A tyrosine on one of the target's strands meets the starting binder in three ways at once: through backbone pairing, a further hydrogen bond and packing. The target is a T9SS type A sorting domain-containing protein from Empedobacter, and its partner is a 90-residue minibinder. All structures and binding outcomes here are computed predictions, not laboratory measurements.

Target sequence: GNSTQESKGNKGQSDFYLVKLGDKSVAAKRDDIEVYPNPTPDIVNVLINKEFEKATIEVYNLTGQHLQTKEVNYRSTPVSLGKYPAGVYILKIKTNNQTESIKIIKK

Starting binder: GRVVAFINARNSDEGLYVFVNFERDKNGRLRPVSVTFQRNSPDETLTKQIEADDIDFDPDKNHITVEFDGYTIEIDYDYDKGEVDVRFLQ

The two are predicted to dock like this:
Amino acid sequence: GNSTQESKGNKGQSDFYLVKLGDKSVAAKRDDIEVYPNPTPDIVNVLINKEFEKATIEVYNLTGQHLQTKEVNYRSTPVSLGKYPAGVYILKIKTNNQTESIKIIKK
Amino acid sequence: GRVVAFINARNSDEGLYVFVNFERDKNGRLRPVSVTFQRNSPDETLTKQIEADDIDFDPDKNHITVEFDGYTIEIDYDYDKGEVDVRFLQ
Repeated sequence: GNSTQESKGNKGQSDFYLVKLGDKSVAAKRDDIEVYPNPTPDIVNVLINKEFEKATIEVYNLTGQHLQTKEVNYRSTPVSLGKYPAGVYILKIKTNNQTESIKIIKK
Repeated sequence: GRVVAFINARNSDEGLYVFVNFERDKNGRLRPVSVTFQRNSPDETLTKQIEADDIDFDPDKNHITVEFDGYTIEIDYDYDKGEVDVRFLQ
């Protein structure tokens, strides 16, 4: 369906949850690129639904400071924001000589 | 195919992260299509991704078993209830 639901289990040092994605709830989208969850408590996944030869993901804060670059080797790439304070971040996804900028809220 | 759900799992003591993406097949059944593992240590990060046909998935039990870097990771989920259990075993 179109609903978003989360479930969380914690067994001491472990933290895990399942999220259902809907059309309007937990993904930021641009073209064939999806980024979720948004907001995220820690990890955001970048899914590229098109063919690409070389791709990178760059993370910036709102002041334009570059925080990390991650090479994309697979269709799905998790990016950790856990070491950054809560706030708004910009992911720049560079594919096939194109750059998409997607705003993500870290909780 | 479009991702309709995901599992995010972390073991903070071991620096392990596991991310599972799900899609619905032609019959509307939920199936894992990728599992991504990360292990962070002080001097390096290891990453591996397993795609659909290589995932050890029991569709009758909604159970995923994966092996990475000496760990066995067992995942049991219930999509309708939105519940998941993840065990990191050595």

That tyrosine, target Tyr17, lies in the stretch from Gln13 to Leu21 that pairs with the binder's strand 1 and the following loop. Binder strands 2 to 4 cover a second target surface, including Tyr36, Ile43, Tyr74, Arg75 and Pro78. Each trial mutates the baseline, the best design so far.

Trial 1. Binder Tyr79, in a loop, rests against target Lys20 and hydrogen-bonds to it through the backbone. What does Tyr79→Glu do?

Result: The mutation is predicted to impair binding and is dropped. No reliable pose emerges. Glutamate could attract lysine, but that apparently cannot replace an aromatic ring's packing.

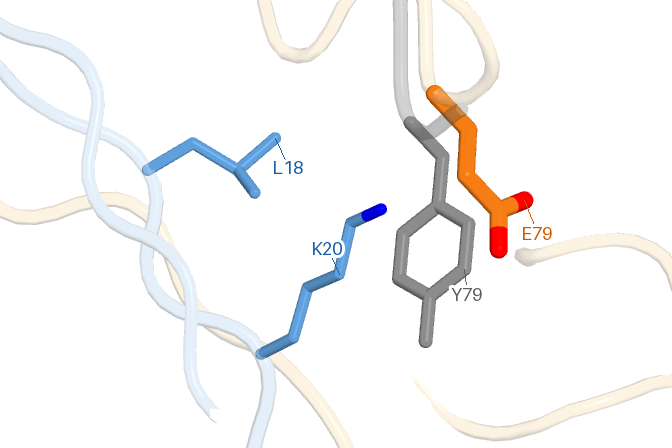
Binder Tyr79→Glu near target Leu18 and Lys20, with the old side chain gray, the new one orange and target residues blue. Each close-up shows one of several predicted models, with close polar atoms joined by dashes; the discussion ignores those that don't recur across predictions.

Trial 2. On strand 1, binder Ala5 only grazes target Val19, Lys20 and Leu21. How does Ala5→Gln fare?

Result: It is inferior by the score, so alanine stays. The binder's placement becomes uncertain, perhaps because a longer polar side chain crowds the paired strands.

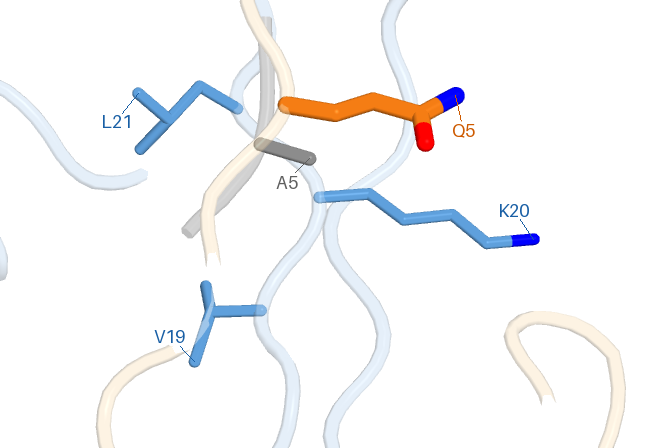
Binder Ala5→Gln beside target Val19, Lys20 and Leu21, overlaid on the earlier pose.

Trial 3. Binder loop residue Ser12 hydrogen-bonds to the backbone of target Gln13, while binder Phe19, on strand 2, lies against target Asn45. What follows from Ser12→Gly with Phe19→Tyr?

Result: The pair is predicted to impair binding and is discarded, with no dependable pose. Glycine may loosen the loop, or the added hydroxyl may fit poorly, but the effects cannot be separated.

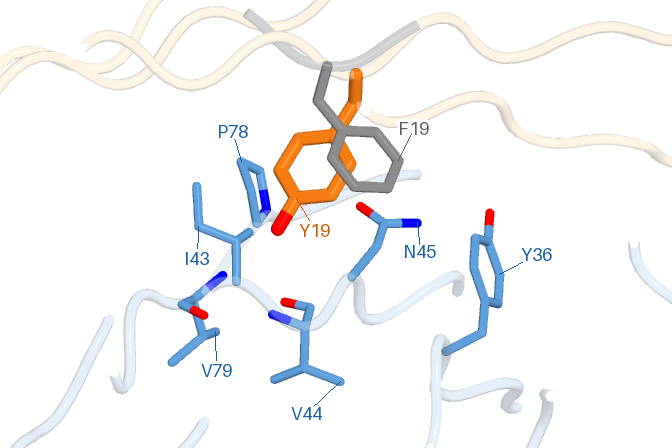
Binder Phe19→Tyr among target Tyr36, Ile43, Asn45 and Pro78, overlaid on the earlier pose.

Trial 4. Binder Asn8, on strand 1, makes the threefold contact with target Tyr17. What is the effect of Asn8→Pro?

Result: By the score this variant is inferior, and the baseline stands. Its contacts cannot be assigned reliably. Proline lacks an amide hydrogen and restricts the backbone, so it probably disrupts strand pairing.

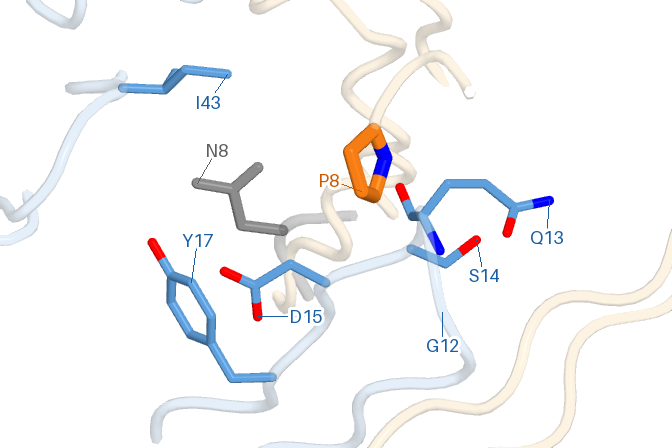
Binder Asn8→Pro near target Asp15, Tyr17 and Ile43, overlaid on the earlier pose.

Trial 5. Binder Ser34, on strand 3, has no consistent contact with the target. What does Ser34→Ile do?

Result: It is predicted to improve binding and enters the baseline. Isoleucine nestles against target Arg75 and Ser76, and binder Gln49 gains a hydrogen bond to that serine's backbone. A branched, strand-friendly side chain plausibly fills space that the smaller residue leaves open.

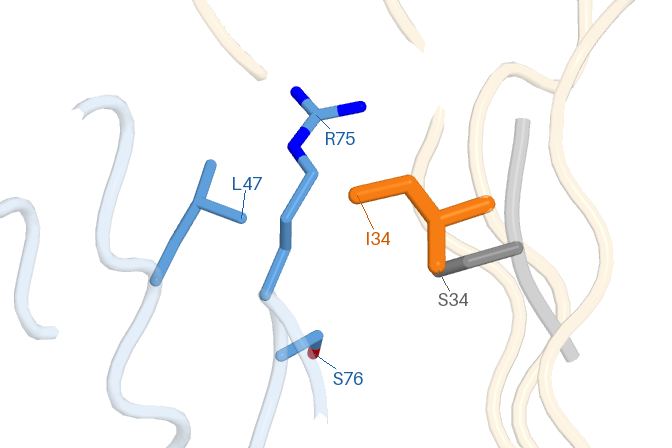
Binder Ser34→Ile with target Leu47, Arg75 and Ser76.

Trial 6. Binder Arg10, on strand 1, pairs backbones with target Asp15 and forms salt bridges to it and target Asp42. Binder Val86, on strand 7, touches target Phe16. How does Arg10→Asn with Val86→Lys compare?

Result: The variant is far inferior by the score and is rejected. No trustworthy pose remains. Lost charge pairing, a new charge against an aromatic ring, or both could be responsible.

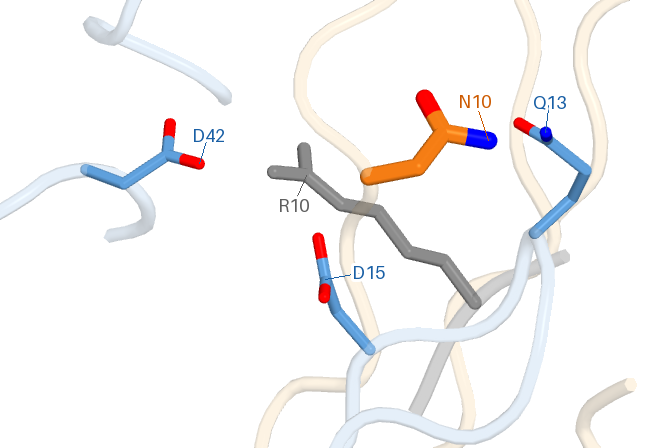
Binder Arg10→Asn near target Gln13, Asp15 and Asp42, overlaid on the earlier pose.

Trial 7. On strand 4, binder Gln49 leans on target Tyr74 and hydrogen-bonds to the backbone of target Arg75 and Ser76. What happens with Gln49→Met?

Result: Methionine is predicted to impair binding, so glutamine stays. The new pose is uncertain. Though similar in length, methionine has no side-chain amide, which suggests that those hydrogen bonds matter.

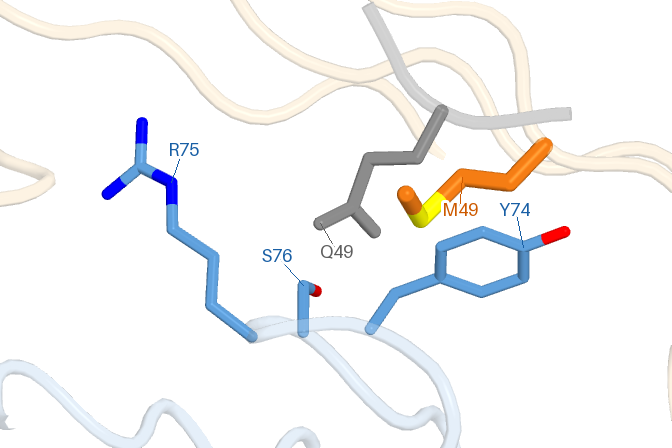
Binder Gln49→Met beside target Tyr74, Arg75 and Ser76.

Trial 8. Binder Gly82, on strand 7, lightly brushes target Leu18 and Lys20. How does Gly82→Trp fare?

Result: It is predicted to impair binding severely and is dropped. The binder cannot be placed with confidence. There may be no room for an indole ring, or the fold may need glycine's backbone freedom.

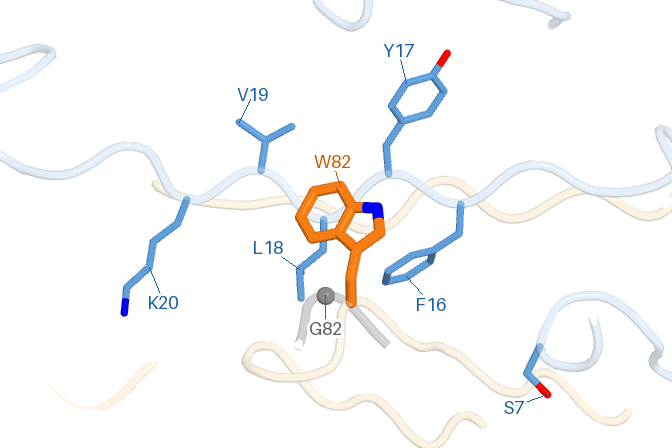
Binder Gly82→Trp with target Ser7 and Phe16 through Lys20.

Trial 9. Binder loop residue Arg2 now scarcely reaches target Glu34, and binder Val86 still meets target Phe16. What comes of Arg2→Trp with Val86→Ile?

Result: Far inferior by the score, the pair is discarded. With no reliable pose, the contacts do not explain so large a loss, and neither mutation can be singled out.

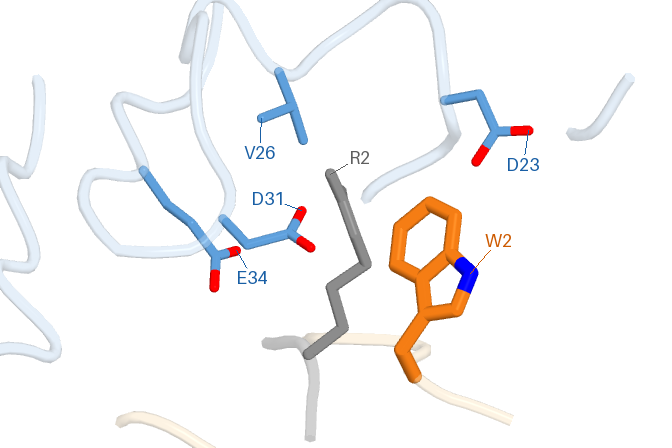
Binder Arg2→Trp near target Asp23, Val26, Asp31 and Glu34, overlaid on the earlier pose.

Trial 10. Binder Ser12 pairs backbones with target Gln13, and binder Glu51, on strand 4, forms a salt bridge with target Arg75. What do Ser12→Asp and Glu51→Val do together?

Result: They are predicted to improve binding, and both carry forward. Aspartate preserves the backbone pairing, while valine trades the salt bridge for packing against target Tyr74. Binder Phe19 gains contact with target Tyr36 and binder Asn40 hydrogen-bonds to target Asp42, although binder Tyr79 loses its bond to target Lys20. The added nonpolar contact may help, but neither mutation is tested alone.

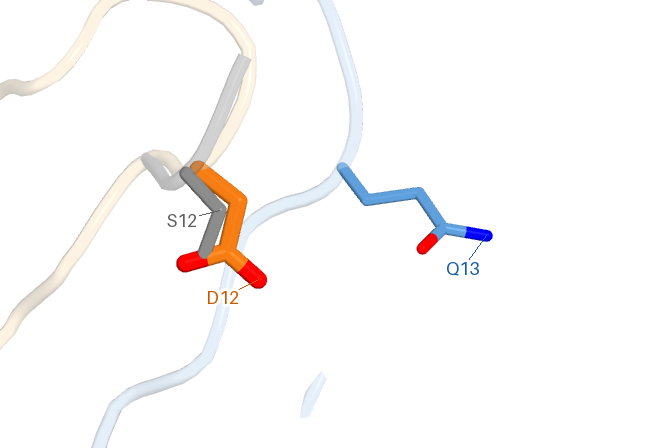
Binder Ser12→Asp beside target Gln13, with the old binder overlaid on the new pose.

Trial 11. Binder Asn8 retains its contacts with target Tyr17 and now also touches target Pro37. What is the effect of Asn8→Leu?

Result: The mutation is predicted to impair binding greatly and is rejected. The pose shifts, leucine meets target Ile43 instead, and binder Arg2 and Val3 lose their links to target Asp32 and Asn49. In this baseline, leucine seems not to fit without displacing the strand.

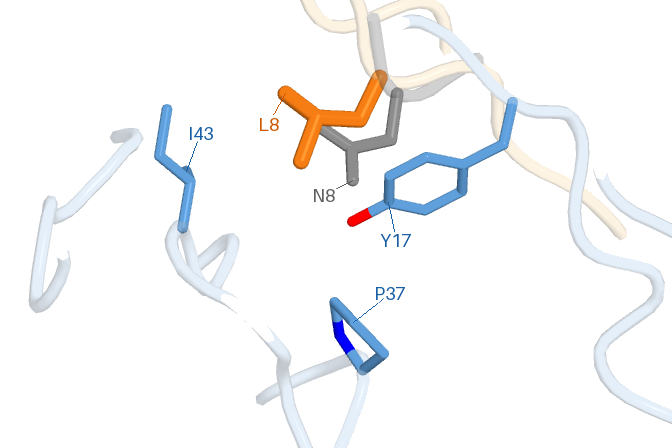
Binder Asn8→Leu with target Tyr17, Pro37 and Ile43.

Trial 12. Binder Gln38, on strand 3, sits against target Ile43 and Pro78. How does Gln38→Ala compare?

Result: It is far superior by the score and becomes the baseline. Alanine keeps both contacts, and binder Asn40 and Thr45 now reach target Ser80. A small nonpolar side chain probably lets the surfaces settle together. The gain comes even though binder Arg10 loses its salt bridge and packing with target Asp15, and binder Tyr77 leaves target Leu18.

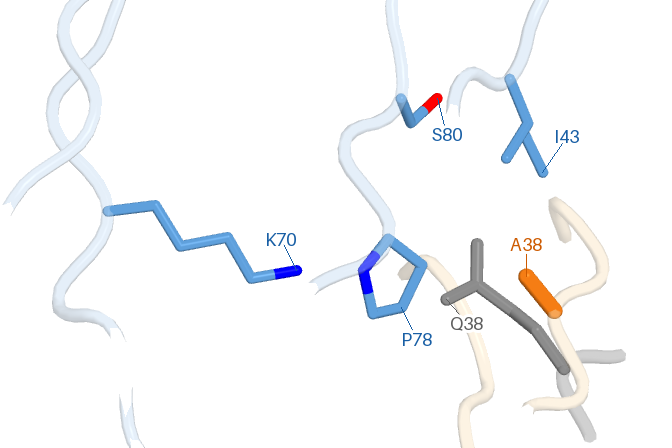
Binder Gln38→Ala with target Ile43, Lys70, Pro78 and Ser80.

Trial 13. On strand 2, binder Glu23 forms a salt bridge with target Arg75. What does Glu23→Tyr do?

Result: Tyrosine is predicted to impair binding, so glutamate stays. The ring finds no lasting partner. Despite new packing elsewhere, binder Val4 and Asp12 lose their backbone pairing with target Leu21 and Gln13. The salt bridge may help hold the whole binder in position.

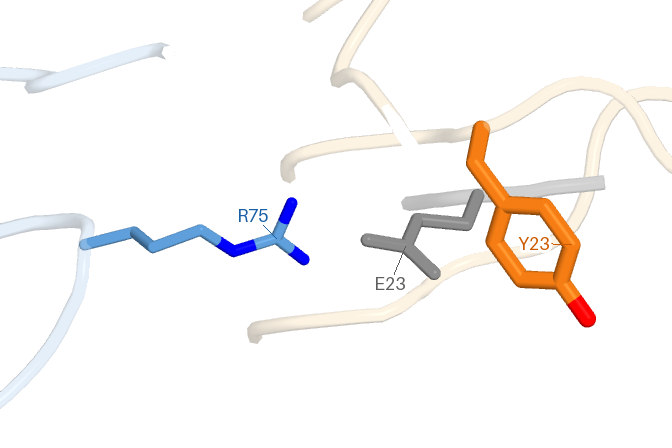
Binder Glu23→Tyr beside target Arg75.

Trial 14. Binder Asn8 still engages target Tyr17 and Pro37, while binder Phe37, on strand 3, just skims target Pro78. What follows from Asn8→Leu with Phe37→Ile?

Result: The pair is superior by the score and is kept. Leucine preserves the backbone pairing with target Tyr17 and lies against it and target Pro37, while isoleucine makes no consistent target contact. Binder Asn40 exchanges contacts with target Ile43 and Ser80 for packing against target Asp42, and binder Asp12 approaches the like charge of target Asp15. The contrast with trial 11 suggests that leucine depends on its surroundings: binder Ile37, Ala38 or both may accommodate it.

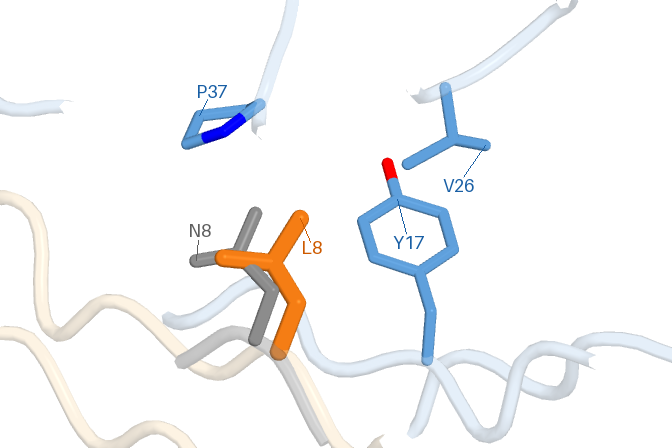
Binder Asn8→Leu with target Tyr17, Val26 and Pro37.

Trial 15. Binder Leu89, on strand 7, makes glancing contact with target Gly9. How does Leu89→Gly fare?

Result: Predicted binding is essentially unchanged, and the baseline stands. Glycine has no regular target partner, while binder Asn40 regains target Ile43 and Ser80. This leucine appears to contribute little to the interface.

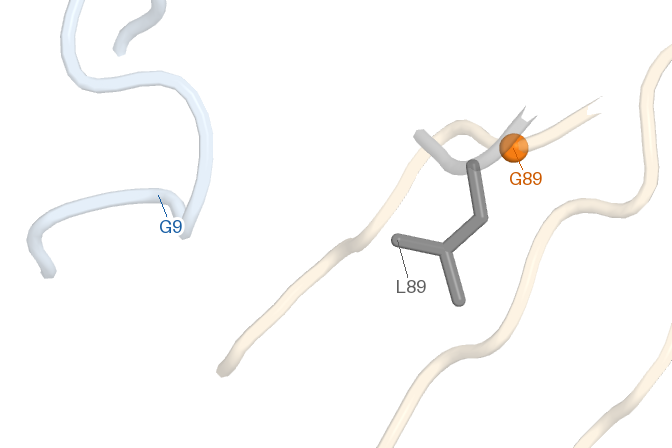
Binder Leu89→Gly near target Gly9.

Trial 16. The binder's own Tyr17, on strand 2, hydrogen-bonds to target Asp42 and presses against it and target Ile43. What happens with Tyr17→Ile?

Result: It is inferior by the score and is dropped. Isoleucine retains only target Ile43. Binder Val86 loses a backbone hydrogen bond to target Asn10, and the like-charge contact at binder Asp12 disappears. Tyrosine's reach and hydroxyl probably suit this partly charged, partly nonpolar patch better.

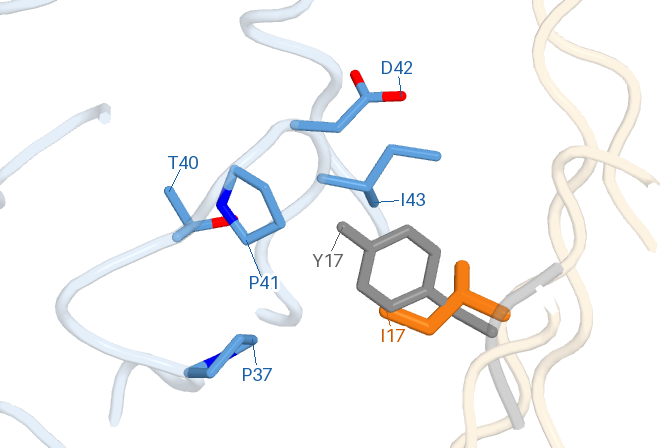
Binder Tyr17→Ile among target Pro37, Thr40, Pro41, Asp42 and Ile43.

The best design comes from trial 14 and is far superior to the start by the score. It has a confidently predicted interface and carries Asn8→Leu, Ser12→Asp, Ser34→Ile, Phe37→Ile, Gln38→Ala and Glu51→Val.

Final binder: GRVVAFILARNDDEGLYVFVNFERDKNGRLRPVIVTIARNSPDETLTKQIVADDIDFDPDKNHITVEFDGYTIEIDYDYDKGEVDVRFLQ

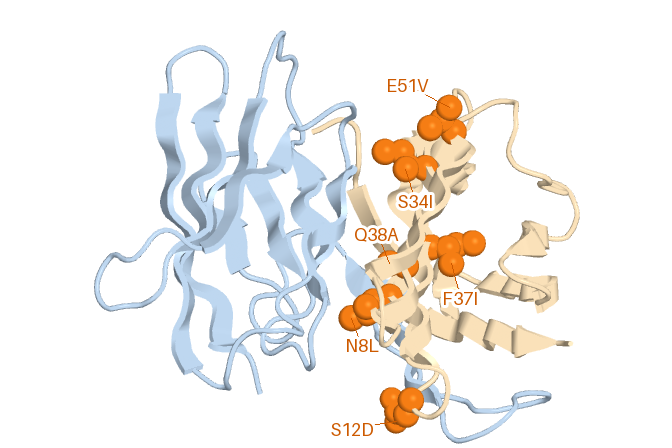
The final complex, with the target pale blue, the binder pale orange and side chains that differ from the start as orange spheres.

The predictions favor a binder whose residues 4, 6, 8, 10 and 12 pair backbones with target Leu21, Val19, Tyr17, Asp15 and Gln13, while binder Tyr79, Val84 and Val86 cover target Phe16 and Leu18. On the second surface they favor a small binder residue at 38 against target Ile43, and a branched nonpolar one at 34, possibly also at 51, near target Tyr74. They also favor keeping specific polar partners: binder Glu23 for target Arg75, binder Gln49 for the backbone of target Ser76, and binder Tyr17 for target Asp42.

Within the binder, the predictions disfavor proline at 8, bulk at 5 or 82, and glutamate at 79. Replacing Arg2, Arg10 or Val86 calls for caution, though that evidence comes only from paired mutations. Leucine at 8 is favored only in a setting that preserves its backbone pairing with target Tyr17.